The target was an alpha-type protein kinase domain-containing protein from bdelloid rotifers, possibly just one domain of it.

Target sequence: MDGITKQSSYNFDQYAWPPDGDFYPGRFITDCVHLASGSCRAAYLGKDTSTNQPIVIKQFIAERVHASKLDRYWSEDIQASNIAQDITNKYNEYMNTSKPIYFVVPVVHHCFKDIGRPFRPSERVLIEPYLGDTYEKFNTNHGLVLKPVSQGLSMATLSHFSYHITRGQYLLCDLQGVKKKDRYILTDPVICSLNEQFGLTDLGEDGIRSFFANHQCTPLCERSWLKHPSPQPYPDHQNLHGTLFRI

The site combined helical residues of the target, including Val149, Ser150, Gln151 and Leu153, with loop residues such as Asn96 to Lys99, Pro148, Lys179, Gln216 and Pro219. A 93-residue minibinder met it through side chains on its strands and served as the first baseline.

Starting binder: MVKIVARDVRESDNEVEYVLVEEREGEEKPVAVIAAYRESEDSYTLFVTYLRGGREDDDEEYERRVGEPVVIEVGDERIEIRGLEDVRELARQ

Structure prediction before any mutation:
Amino acid sequence: MDGITKQSSYNFDQYAWPPDGDFYPGRFITDCVHLASGSCRAAYLGKDTSTNQPIVIKQFIAERVHASKLDRYWSEDIQASNIAQDITNKYNEYMNTSKPIYFVVPVVHHCFKDIGRPFRPSERVLIEPYLGDTYEKFNTNHGLVLKPVSQGLSMATLSHFSYHITRGQYLLCDLQGVKKKDRYILTDPVICSLNEQFGLTDLGEDGIRSFFANHQCTPLCERSWLKHPSPQPYPDHQNLHGTLFRI
Amino acid sequence: MVKIVARDVRESDNEVEYVLVEEREGEEKPVAVIAAYRESEDSYTLFVTYLRGGREDDDEEYERRVGEPVVIEVGDERIEIRGLEDVRELARQ
């Protein structure tokens, strides 16, 4: 099976993803080292004890997310990640690129007491590979470009491509991860959609319009690619570099 | 005739970024994205992303003092850069 149609462990550096074997209690542990928090989630450094590889464990912040909505939010996160991976597969094939883009799909794990604080017993968390300290963000979900074209050529191209290949339904944005010499490895996507169907970070058509208000086509973009007919910047916001979510 | 031409993407006092285009018999082909950023009065950083076969390829990053040469090979051309001003001069050719 080649990497164009499926994204395999060889595409994610030396760390296998998804992990092999069963997700038993005690397999994934945390160092209690907080890496980052967003509006609704916190991320911690951890380890897969079976492979000894570093991972990121993400939980919903209890005071920000009602327990009755957790299943929906997990579904939206996993669905967005699966769609993002599918879009990158299409991008890699369409562009016939020598620097392919890979997208992580996180796995859900049921915590037991052996993961430890701050996690509760039976809490469901997302687990992803730790991508390292060269992690960077290329654009936001509200249309801000954070890296010049020279530092992320495929990232601006990918966001535009995503709108085109989905016939104007979706915009893949909030692109972030690691840029390697021969590939990009991305995680934690946002999809802006016409129906606002991908959760709190889905800024809908306003997010799409803002992308196109700020977008300059790269040399890899095609003139025939679909563009939003009415670009308009997202309203002013104090959080210039972070992910924005609907209230 | 074959030559390398810059197409201006973005420029300010401390930075310049553009696409290098190879012109061949009236046809244009992008061959690199080049950027320079002033770090201090006498130092700068140069980024080059090559486009080979119409695809994103290698990246190069150089940290240099003004006057230290960097030679990049784009298409069939060798281009020498000794500072941010040399990158701007490419856009004027």

All structures and outcomes here came from structure prediction, not measurement, and may not reflect real binding.

## Trial 1: positions 55 and 59

Binder arginine 55 was changed to tyrosine and aspartate 59 to leucine, both on strand 6. Arg55 had packed against target Asn96 and Thr97 and hydrogen-bonded to the Asn96 backbone, while Asp59 formed salt bridges with target Lys99 and Lys179. With these substitutions, the binder was predicted to hold the target far less firmly. No reliable pose emerged. Leucine cannot pair with lysines, a plausible cause, though neither substitution was tested alone.

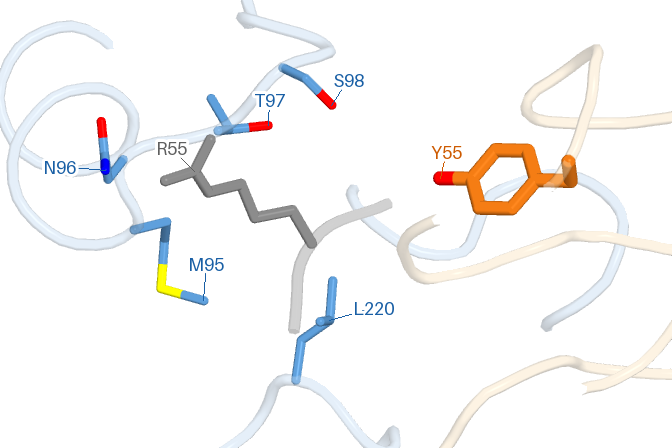
Arginine 55 to tyrosine, overlaid on the baseline pose near target Asn96 and Thr97, with the old side chain gray, the new one orange and target residues blue. These views use one predicted model apiece and draw its polar contacts as dashes; a bond that most other predictions lack is treated as absent in the text.

## Trial 2: positions 10 and 33

Binder arginine 10, which grazed target Pro148 and Val149, became valine. Valine 33, packed against target Ser150 and Pro219, became leucine. The result was probably a worse binder, and its placement was uncertain. Leucine may have crowded the site, but the loss of arginine could equally have mattered.

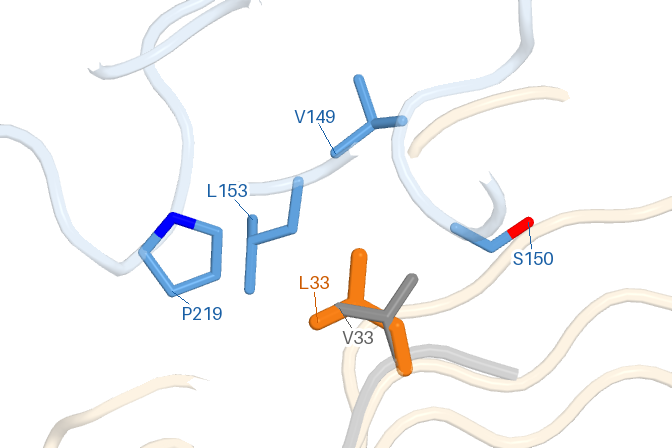
Valine 33 to leucine, beside target Val149, Ser150, Leu153 and Pro219.

## Trial 3: position 56

Binder glutamate 56 was shortened to aspartate. On the target, the glutamate had formed a salt bridge with Lys99, hydrogen-bonded to Ser154 and Tyr184 and packed against Leu153, while its backbone bonded to Ser98. The modeled complex suggested that the substitution greatly loosened binding. It gave no dependable pose. Aspartate kept the charge but presumably lacked the reach to serve those partners together.

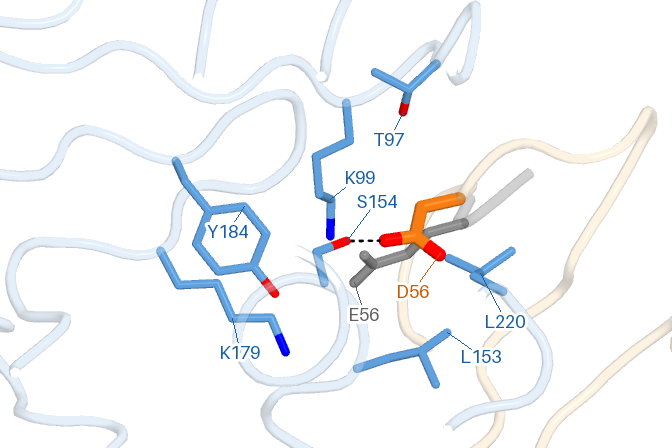
Glutamate 56 to aspartate, among target Lys99, Leu153, Ser154 and Tyr184.

## Trial 4: position 35

On binder strand 4, alanine 35, only just in contact with target Ser150, became serine. Adding this hydroxyl was expected to make binding tighter. Ser35 hydrogen-bonded to Ser150, and binder Thr49 gained packing against target Leu153. A small polar group apparently turned a marginal contact into a useful one without needing much room. This variant became the baseline.

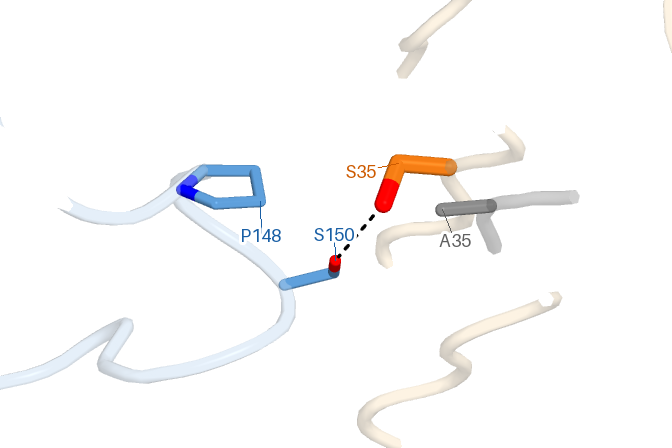
Alanine 35 to serine, next to target Pro148 and Ser150.

## Trial 5: positions 10 and 17

Binder arginine 10 went to tyrosine and glutamate 17 to phenylalanine. In the new baseline, Arg10 hydrogen-bonded to target Gln216, while Glu17 lay against target Pro148 and Val149 and bonded to the backbone of Val149 and Ser150. Given both rings, the binder seemed likely to bind far worse. The model could not place it convincingly. Phenylalanine cannot replace the glutamate's hydrogen bonds, although Tyr10 may have shared the blame.

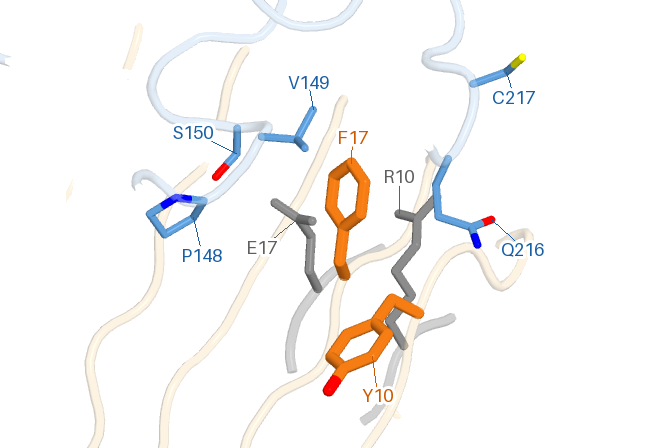
Glutamate 17 to phenylalanine and arginine 10 to tyrosine, near target Pro148, Val149, Ser150 and Gln216.

## Trial 6: positions 17, 47 and 54

Binder glutamate 17 became glutamine, phenylalanine 47 proline, and glycine 54 alanine. Glu17 had bonded to the target backbone, Phe47 rested on target Gln151, and Gly54, in a loop, brushed target Leu220. With all three, the predicted hold was far weaker. No pose was trustworthy. Proline lacks a backbone NH and may have disrupted strand 5, but its effect could not be separated from the others.

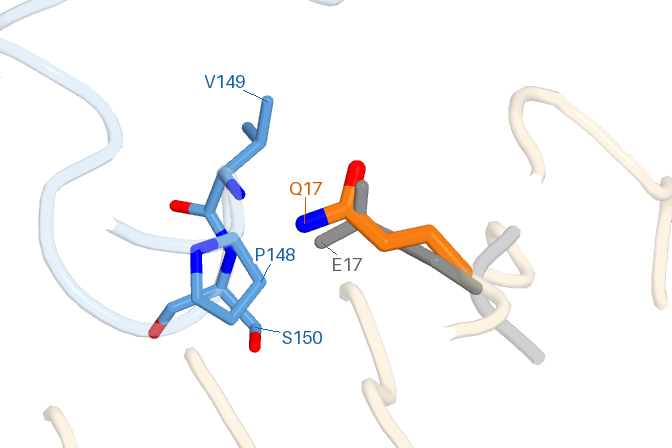
Glutamate 17 to glutamine, overlaid on the baseline pose at target Pro148, Val149 and Ser150.

## Trial 7: position 56

Binder glutamate 56, still linked to target Lys99, Ser154 and Tyr184, was changed to tyrosine. This was probably a much worse binder, with no well-defined pose. A bulky, neutral ring could not supply the salt bridge, and in this background apparently nothing made up for it.

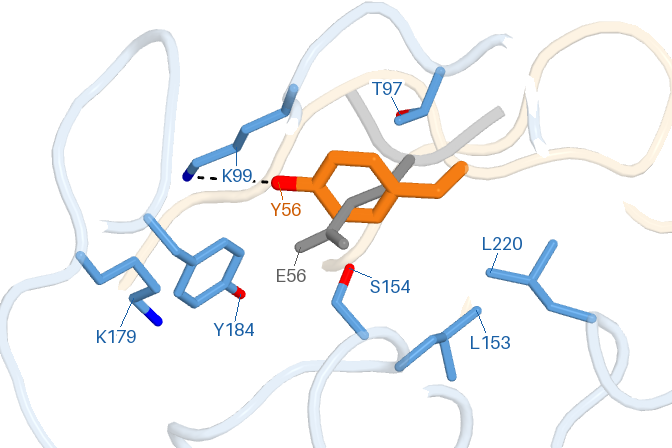
Glutamate 56 to tyrosine, among target Lys99, Leu153, Ser154 and Tyr184.

## Trial 8: position 47

Binder phenylalanine 47, lying against target Gln151, became tyrosine. The modeled complex suggested essentially no change in binding. Tyr47 packed on the same residue, so the ring seemed to provide the contact and the hydroxyl to add little. Phenylalanine was retained.

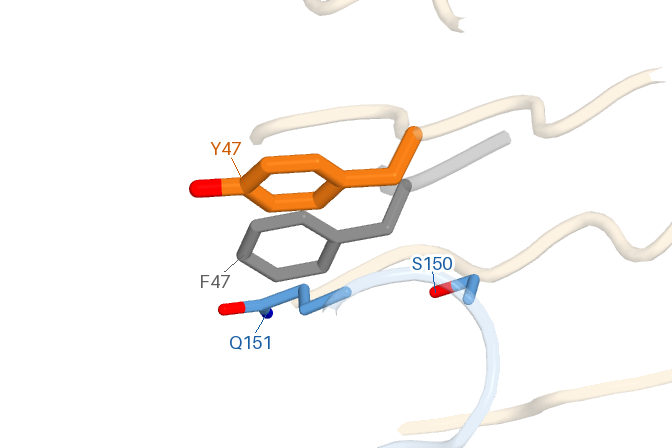
Phenylalanine 47 to tyrosine, beside target Ser150 and Gln151.

## Trial 9: positions 18 and 37

Binder tyrosine 18 went to histidine and tyrosine 37 to arginine. Neither tyrosine had a persistent target contact in the baseline. Adding the pair was predicted to tighten binding. His18 made no lasting contact and Arg37 only skimmed target Gln151, so the contacts did not explain the gain. Both substitutions were carried forward.

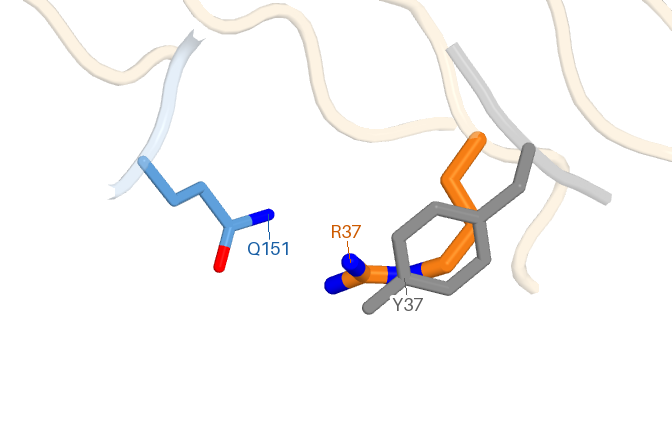
Tyrosine 37 to arginine, near target Gln151.

## Trial 10: positions 17, 56 and 57

Binder glutamate 17 became valine, glutamate 56 arginine, and aspartate 57 asparagine. The glutamates had supplied hydrogen bonds around target Ser150 and Ser154, respectively, while Asp57 lightly touched target Ser98 and Lys99. So changed, the binder was expected to bind far worse. Its position could not be resolved. Losing both polar networks and putting a positive charge near Lys99 were plausible causes, neither of them isolated.

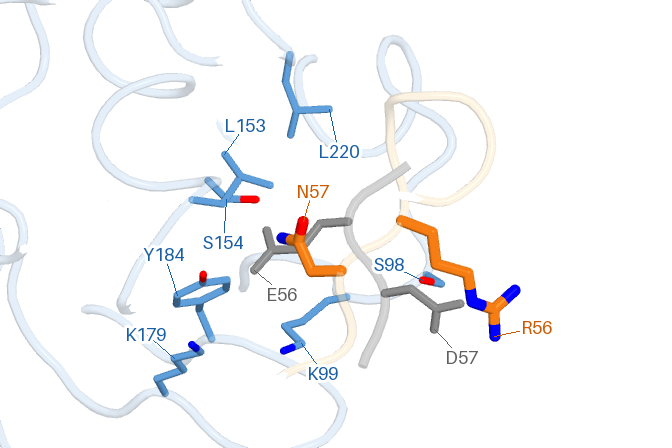
Glutamate 56 to arginine and aspartate 57 to asparagine, overlaid on the baseline pose near target Ser98, Lys99 and Ser154.

## Trial 11: position 57

Binder aspartate 57, at the fringe of target Ser98 and Lys99, was lengthened to glutamate. With this substitution, the modeled binder held the target less firmly. Glu57 made the same faint contacts, while its neighbor Glu56 stopped packing against target Tyr184. The extra length may have disturbed that neighbor while gaining nothing itself.

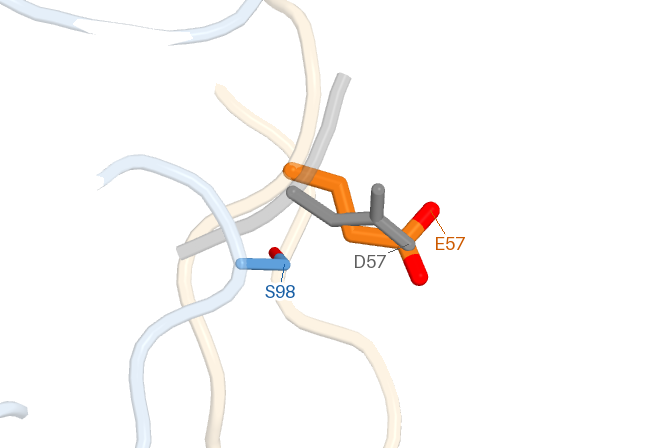
Aspartate 57 to glutamate, beside target Ser98.

## Trial 12: position 59

Binder aspartate 59, paired with target Lys99 and Lys179, became glutamate. This was probably a neutral change. Both salt bridges survived, with added packing on Lys179, suggesting that the flexible lysines accommodated either length of acid. The baseline kept aspartate.

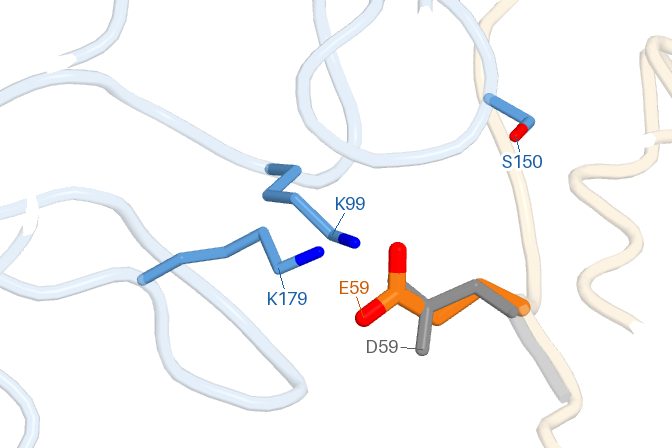
Aspartate 59 to glutamate, with target Lys99 and Lys179.

## Trial 13: positions 33, 53 and 56

Binder valine 33 became alanine, glycine 53 aspartate, and glutamate 56 tyrosine. Val33 had packed against target Val149, Ser150 and Pro219, Gly53 sat in a loop without lasting target contact, and Glu56 held its network around target Lys99. The modeled complex suggested that the combination greatly tightened binding, and it became the baseline.

Ala33 kept Val149 and Ser150 but left Pro219, Asp53 made no stable contact, and Tyr56 packed only on Lys99. Binder Asp8 and Ser35 gained packing on target Gln216 and Pro148, respectively. Meanwhile, binder Thr49 and Leu51 left target Leu153, and Glu17 lost its bond to the Ser150 backbone.

Tyr56 alone had fared badly in trial 7, so its effect evidently depended on context, possibly including the trial 9 substitutions. The smaller Ala33 may have let the binder settle differently, but no single substitution could be credited.

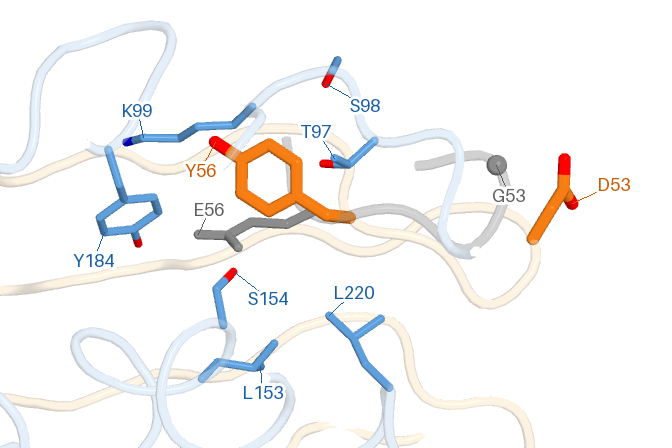
Glutamate 56 to tyrosine and glycine 53 to aspartate, with target Ser98, Lys99, Leu153 and Leu220.

## Trial 14: position 37

Binder arginine 37, in slight contact with target Gln151, became lysine. The substitution was expected to make binding no different. Lys37 had no consistent target contact, suggesting that the arginine's touch mattered little. Arginine stayed.

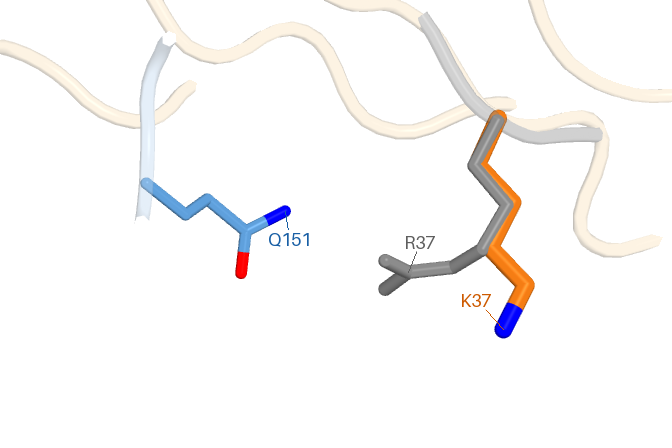
Arginine 37 to lysine, near target Gln151.

## Trial 15: positions 25, 33 and 59

Binder glutamate 25 went to arginine, alanine 33 back to valine, and aspartate 59 to valine. Glu25, in a loop, had no regular target contact, Ala33 lay against target Val149 and Ser150, and Asp59 bridged the two target lysines. Given these substitutions, the binder seemed likely to bind far worse. No credible pose remained. Losing the salt bridges was a plausible cause, and Val33, tolerated earlier, may no longer have fitted beside the target.

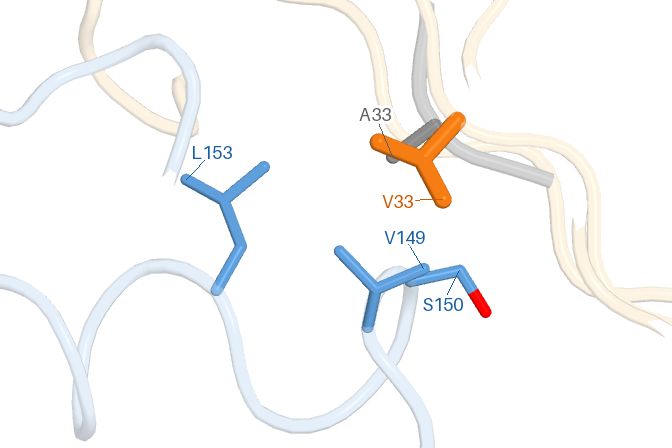
Alanine 33 to valine, overlaid on the baseline pose at target Val149, Ser150 and Leu153.

## What the predictions favored

The best design came from trial 13, with a confidently modeled interface and far better predicted binding than the start. It carried His18, Ala33, Ser35, Arg37, Asp53 and Tyr56.

Final binder: MVKIVARDVRESDNEVEHVLVEEREGEEKPVAAISARRESEDSYTLFVTYLRDGRYDDDEEYERRVGEPVVIEVGDERIEIRGLEDVRELARQ

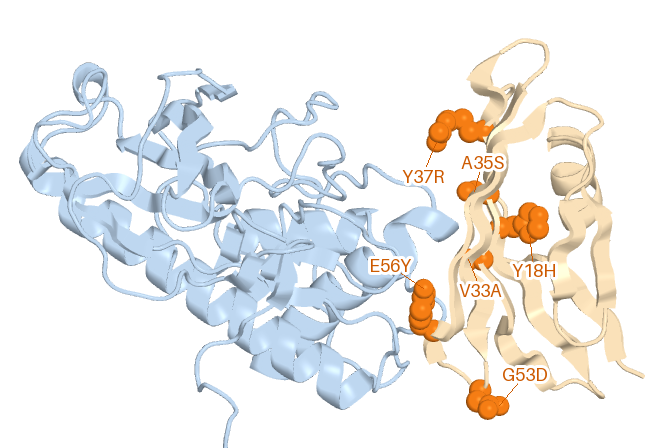
The final complex, with the target pale blue, the binder pale orange and side chains differing from the start as orange spheres.

Around target Pro148 to Gln151, the predictions favored close packing with hydrogen bonds: binder Glu17 to the Val149 backbone, Ser35 to Ser150, and Thr49 to the Ser150 backbone. They suited a small side chain at binder position 33 and either phenylalanine or tyrosine at 47. Nonpolar Val19, Pro30 and Leu51 of the binder covered target Pro219, while polar Asp8 and Arg10 bonded to target Gln216.

Target Lys99 and Lys179 were well served by an acid of either length at binder position 59. Position 57, whose backbone finally bonded to target Ser98, did better with aspartate than glutamate. Position 56 suited glutamate, or tyrosine in the final combination.

The predictions argued against putting aspartate or tyrosine at 56 as a lone change. Replacing Arg10 or Glu17, placing proline in strand 5 and making position 59 hydrophobic also looked best avoided, although each was tested only alongside other substitutions.